Designing a minibinder against ribosomal protein bS6

Let me begin with a tryptophan. It sat on a strand of our target, the small ribosomal subunit protein bS6 from a candidate-phyla bacterium, at a site made of a sheet and a neighbouring loop. Facing it was a helical minibinder of 82 residues.

The target: MIMKKYELTILFAKDNKEAESATTAILKGLGVKKIKSNSWGVKPLAYPIKKHTEALYIYFEFEADPKTAKELGLKLKLQENIIRSLLVIAE

The starting binder: SEEERRRKIRRIRRLLRRIFRVLGERVEPGGEVFAELARRVDSMSVEQLREGFEEVKKNPEYLPEEYLDDVELVNILFIQLD

Folding the sequences together gives this model.
Amino acid sequence: MIMKKYELTILFAKDNKEAESATTAILKGLGVKKIKSNSWGVKPLAYPIKKHTEALYIYFEFEADPKTAKELGLKLKLQENIIRSLLVIAE
Amino acid sequence: SEEERRRKIRRIRRLLRRIFRVLGERVEPGGEVFAELARRVDSMSVEQLREGFEEVKKNPEYLPEEYLDDVELVNILFIQLD
């Protein structure tokens, strides 16, 4: 099992108070390691998405094997409260 | 750190090169501006990269759907540089 470091940025509606805790619970439920999170607050989107012009940006770092990261990506796509999620391997 | 900053700028250059190239092929009129930006991306300062990205954001209708994540990733990388 090879662990890799990932960066995950999730964009939520600006008034979503449960966004960070809900995402952290998903990460913990998948067993990822070394979770770090940081709320960047409300920022303008590069372009409007679903009529939003701003989003709450929450940034995560964690370690996981690639299979777990793939499962995370699938789970996040099922979350209707997420405007956009971006999961990348940390360089 | 300065090393992390340089890595982020390198990622921005890679992503913007791809974006500039596709806009150079698709934008009419004015695509030649993006084709030139794609050729110059490695010599552009951080501020010039920001200005080029502002031009990208003015042309959302020309971007293929598969490039929209790349555009938002550039946005995120600029946020991290601040």

That tryptophan was the target's W40. The binder laid its fourth helix across the site, with helices 1 and 3 touching the margins. Each candidate was made by mutating the best binder so far, which I'll call the incumbent. Every structure and outcome here came from computation, and none from experiment.

1. K57M+E72P+I79L yielded a binder predicted to grip the target far less firmly than the incumbent. It could not be placed reliably. The binder's E72 had hydrogen-bonded to the target's Y57 and A46 backbone, while K57 had touched A46 and I79 had rested on W40. Proline probably disturbed helix 4, but the mutations came together, so the blame stayed shared.

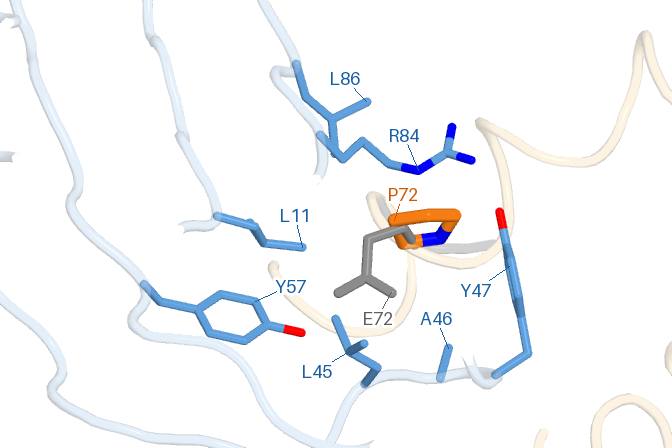
E72P laid onto the earlier pose near the target's A46, Y57 and R84, with the old side chain gray, the new one orange and target residues blue. Throughout, dashed lines are the polar contacts of just the one model drawn; the discussion ignores those that don't recur across predictions.

2. The predicted bottom line on R7K+R11F+L73W was much poorer binding. No dependable arrangement emerged. The binder's R7 and L73 had only grazed the target, but R11 had formed a salt bridge with the target's E7. Losing that charge, or adding bulky rings, may have been costly.

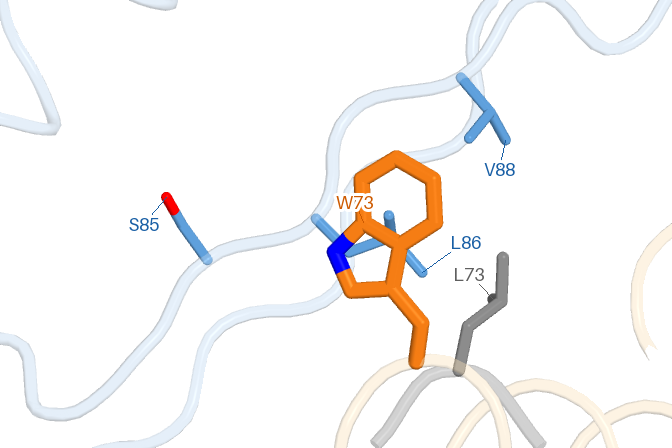
L73W beside the target's S85, L86 and V88.

3. With I76V, modelled engagement of the target intensified. On helix 4, valine kept isoleucine's contacts with the target's T9, W40 and Y57 but let go of L86, and the binder's R14 lost its salt bridge to E91. Those losses hardly explained a gain; perhaps the smaller side chain seated the helix more comfortably. This candidate became the incumbent.

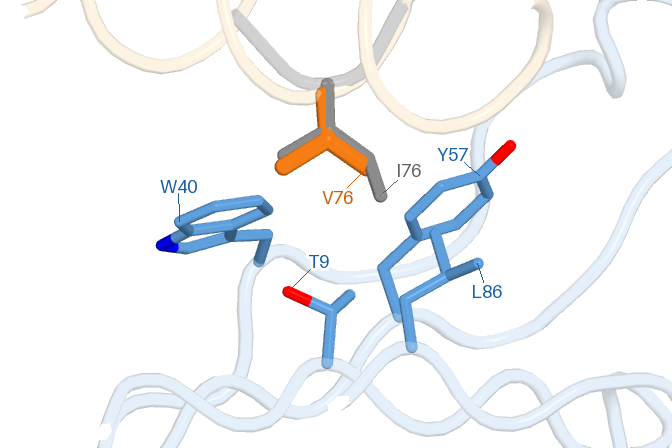
I76V among the target's T9, W40, Y57 and L86.

4. Predicted affinity for F53H+L63H+E72T was severely compromised. The binder's F53 had brushed the target's A46, L63 had leaned on Y47, and E72 had supplied hydrogen bonds. The candidate had no trustworthy placement, so I could not separate the loss of hydrophobic side chains from the shortening at 72.

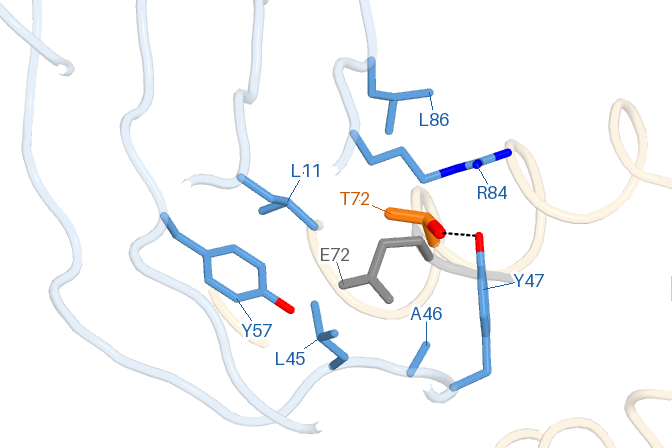
E72T near the target's L11, A46, Y57 and R84.

5. For D69L, we expected binding far weaker than the incumbent's. Aspartate on helix 4 had formed a salt bridge with the target's R84. Leucine touched R84 and L86 but could not pair with the charge, and the binder's N75 also lost its hydrogen bond to the P44 backbone. The acid seemed to matter.

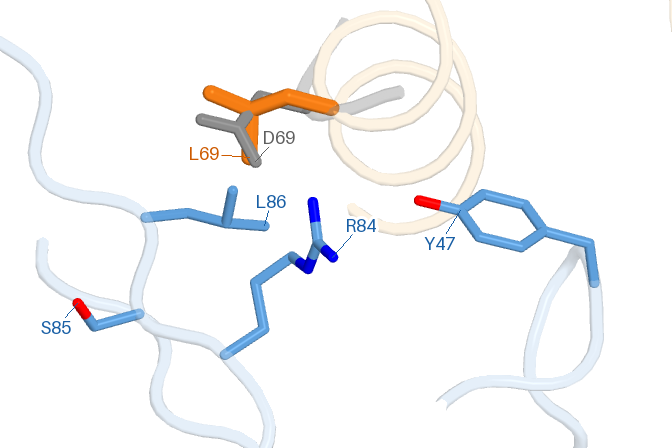
D69L beside the target's R84 and L86.

6. D69W gave a binder predicted to hold the target much less firmly. Tryptophan likewise removed the partner for the target's R84, and this time no credible complex formed. Two uncharged replacements now pointed to the value of that salt bridge.

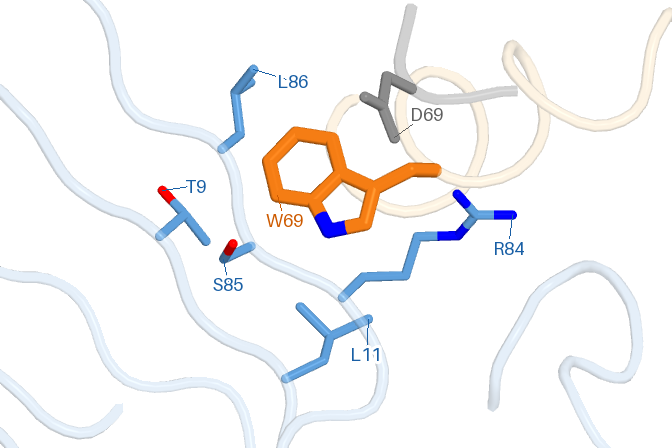
D69W near the target's L11, R84 and L86.

7. For E72I+L73E+Q80A, the computed verdict was poorer binding. Isoleucine touched the target's I49 and R84 but gave up glutamate's hydrogen bonds. The new E73 rested on L86, and alanine at 80 kept contact with W40 while losing the hydrogen bond to Y59. The missing polar contacts were plausible culprits, though none was isolated.

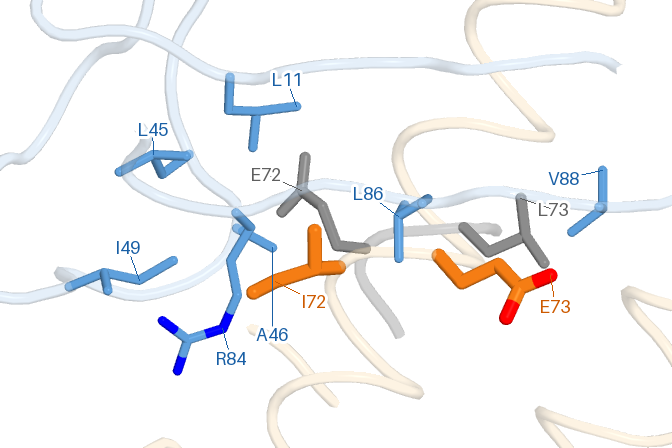
E72I and L73E near the target's I49, R84 and L86.

8. Under E72H, predicted engagement persisted essentially unchanged. Histidine dropped the hydrogen bonds to the target's A46 and Y57 and instead lay against A46, Y47, I49 and R84. Notice what that suggested: glutamate's bonds were replaceable, given suitable packing. The incumbent stayed.

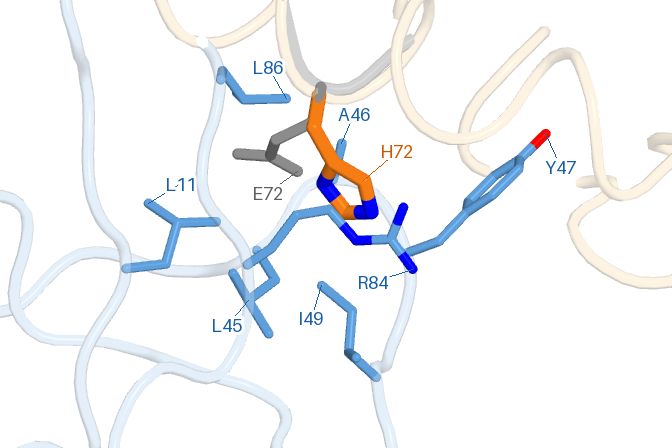
E72H beside the target's A46, Y47, I49 and R84.

9. Computed affinity for V76Y was badly compromised. Valine had nestled among the target's T9, W40 and Y57, whereas the tyrosine candidate found no convincing fit. Together with I76V, this suggested a tight space that preferred a small side chain.

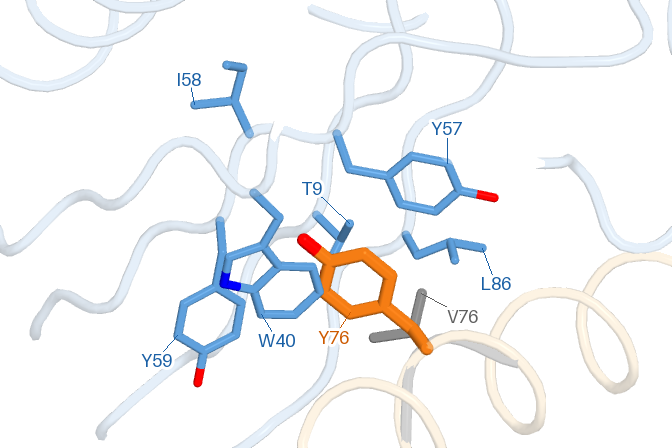
V76Y laid onto the earlier pose, among the target's T9, W40 and Y57.

10. We expected V56G+K57W+E72M to bind more weakly than the incumbent. On helix 3, position 56 lost its backbone hydrogen bond to the target's Y47, while tryptophan kept lysine's contact with A46. Methionine traded hydrogen bonds for a reach to T9. The binder's V71 and N75 also slipped from the target's loop, which may have outweighed new salt bridges to E91.

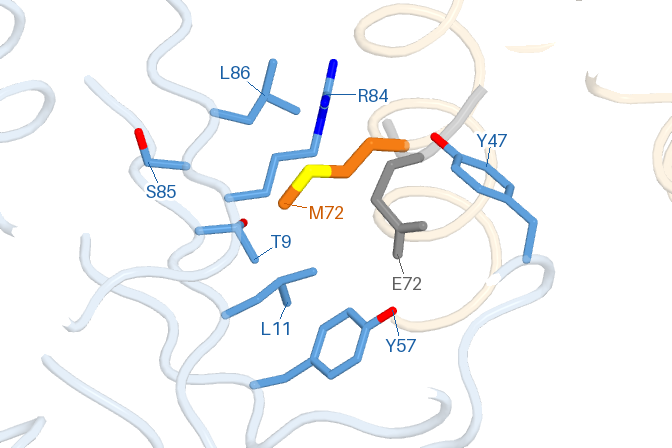
E72M near the target's T9, L11, R84 and L86.

11. N59S+P60S+N75G produced a binder with a far looser predicted grip. Its position on the target was left uncertain. The binder's N59 had skimmed the target's Y47, P60 had rested on it, and N75 had hydrogen-bonded to Y57 and the P44 backbone. Glycine removed that side chain and may have destabilized the helix, but it was not tested alone.

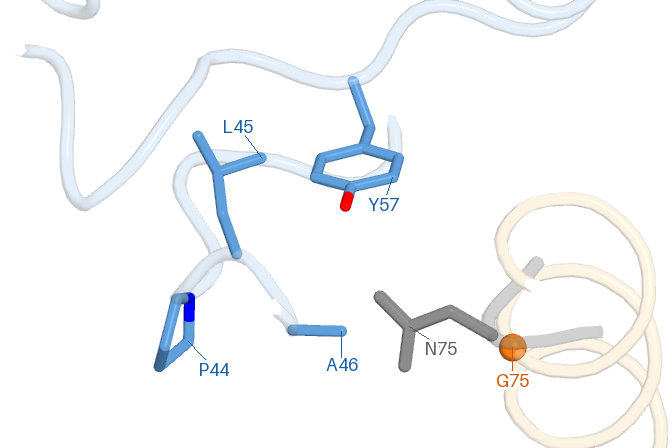
N75G near the target's P44, A46 and Y57.

12. The bottom line on E72V was poorer predicted binding. Valine lost glutamate's hydrogen bonds and touched only the target's L86. The binder's V71 and N75 again came away from the loop. A short, beta-branched side chain apparently offered too little in exchange.

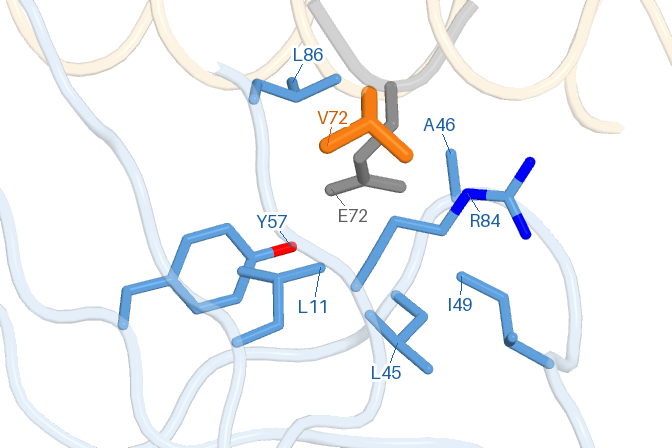
E72V near the target's L11, Y57 and L86.

13. With P60Y+L73E+Q80W, computed engagement intensified. Tyrosine on helix 3 extended proline's contact with the target's Y47 to P48, and E73 settled on L86. Tryptophan kept glutamine's contact with W40 and its hydrogen bond to Y59, and now also packed against Y59. The binder's K8 replaced R11 as partner to the target's E7. Broader aromatic contact may have helped, though no single mutation could claim the credit. All three entered the incumbent.

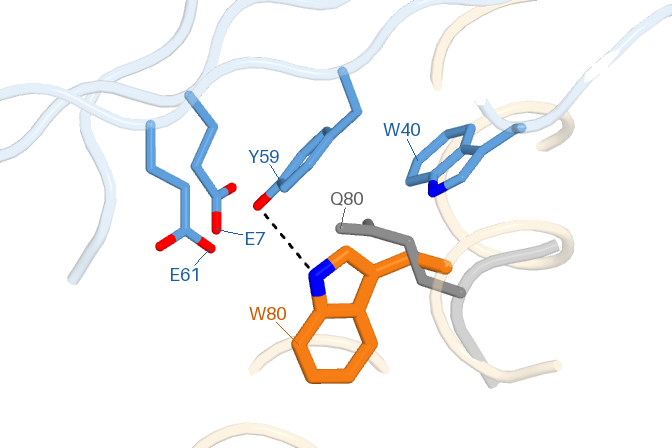
Q80W beside the target's W40 and Y59.

14. Predicted affinity for E72L improved. Leucine kept contact with the target's R84 but gave up L11 and the hydrogen bond to Y57, while the binder's L68 gained a backbone hydrogen bond to Y47. Leucine suits a helix better than valine does, but the contacts did not fully explain the gain, and the surrounding sequence had changed since E72V. This candidate took over as incumbent.

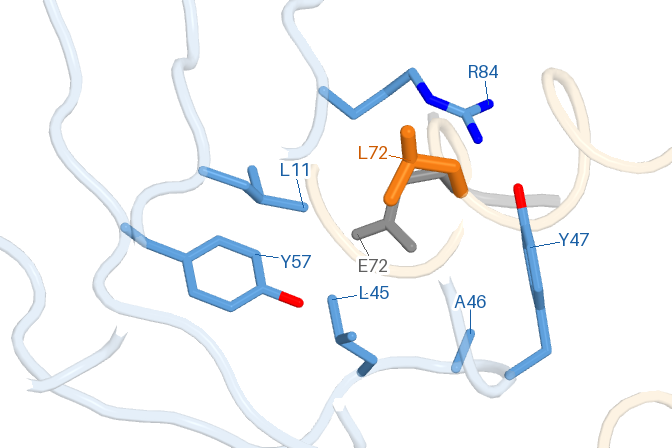
E72L near the target's L11, Y47, Y57 and R84.

15. For R7H, we expected binding on par with the incumbent's. Arginine on helix 1 had touched the target's E91, and histidine made no lasting contact. That peripheral touch seemed dispensable, and the mutation was not kept.

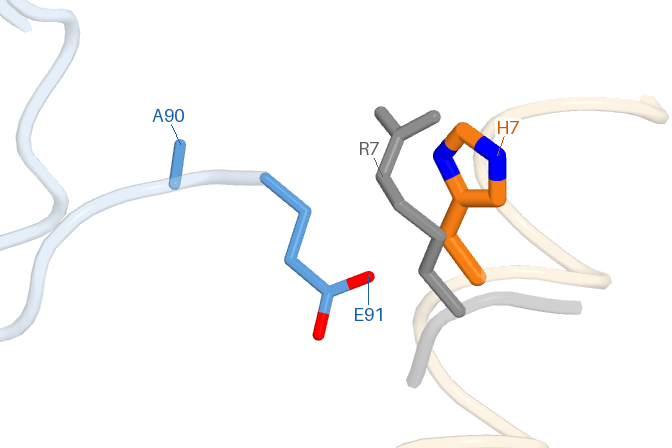
R7H near the target's A90 and E91.

16. V71Y yielded a binder predicted to grip much less firmly. Valine on helix 4 had rested on the target's Y47. Tyrosine kept that contact, added A46 and hydrogen-bonded to its backbone. The extra contacts did not explain the drop; perhaps the ring crowded the loop. The incumbent stood.

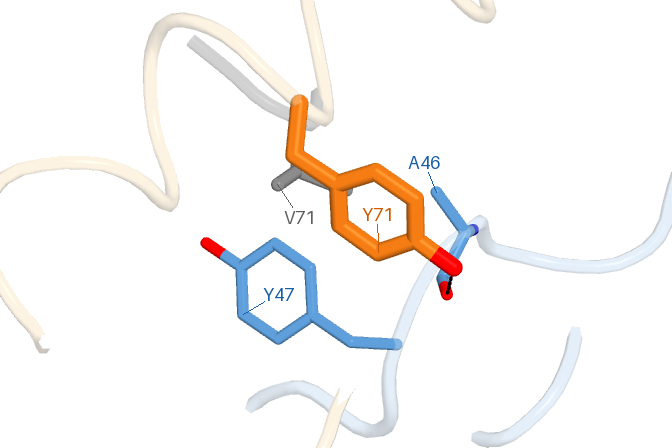
V71Y beside the target's A46 and Y47.

The best design, then, was candidate 14, carrying P60Y+E72L+L73E+I76V+Q80W. It had a confidently modelled interface and was predicted to bind far better than the start.

The final binder: SEEERRRKIRRIRRLLRRIFRVLGERVEPGGEVFAELARRVDSMSVEQLREGFEEVKKNYEYLPEEYLDDVLEVNVLFIWLD

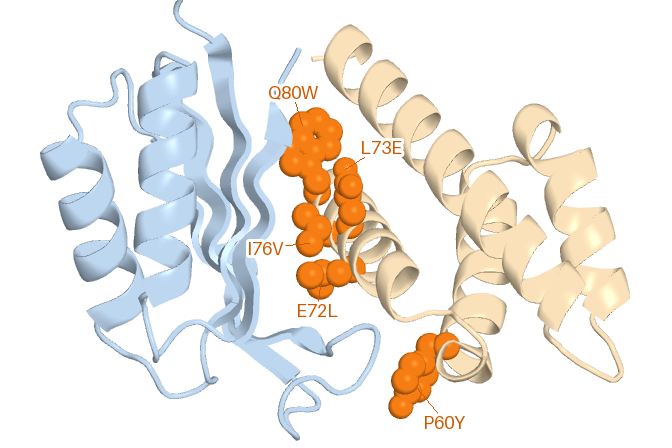
The whole final complex, with the target pale blue, the binder pale orange and the side chains that differ from the start as orange spheres.

So what did this target want? The predictions favored an interface carried by helix 4, with an acid at binder position 69 facing the target's R84 and a small hydrophobic residue at 76 against T9 and W40. At 72 they favored leucine in the final setting; earlier, histidine had matched glutamate and valine had fallen short. The binder's L68 and V71 held the target's Y47, N75 hydrogen-bonded to Y57, and I79 lay on W40, although of these only 71 was probed alone.

At the edges, the predictions favored the binder's Y60, E73 and W80 as a group, placing rings against the target's Y47 and P48 on one side and W40 and Y59 on the other. They argued against replacing the acid at 69 with a hydrophobic residue, and against tyrosine at 71 or 76, even where a larger side chain made more contact.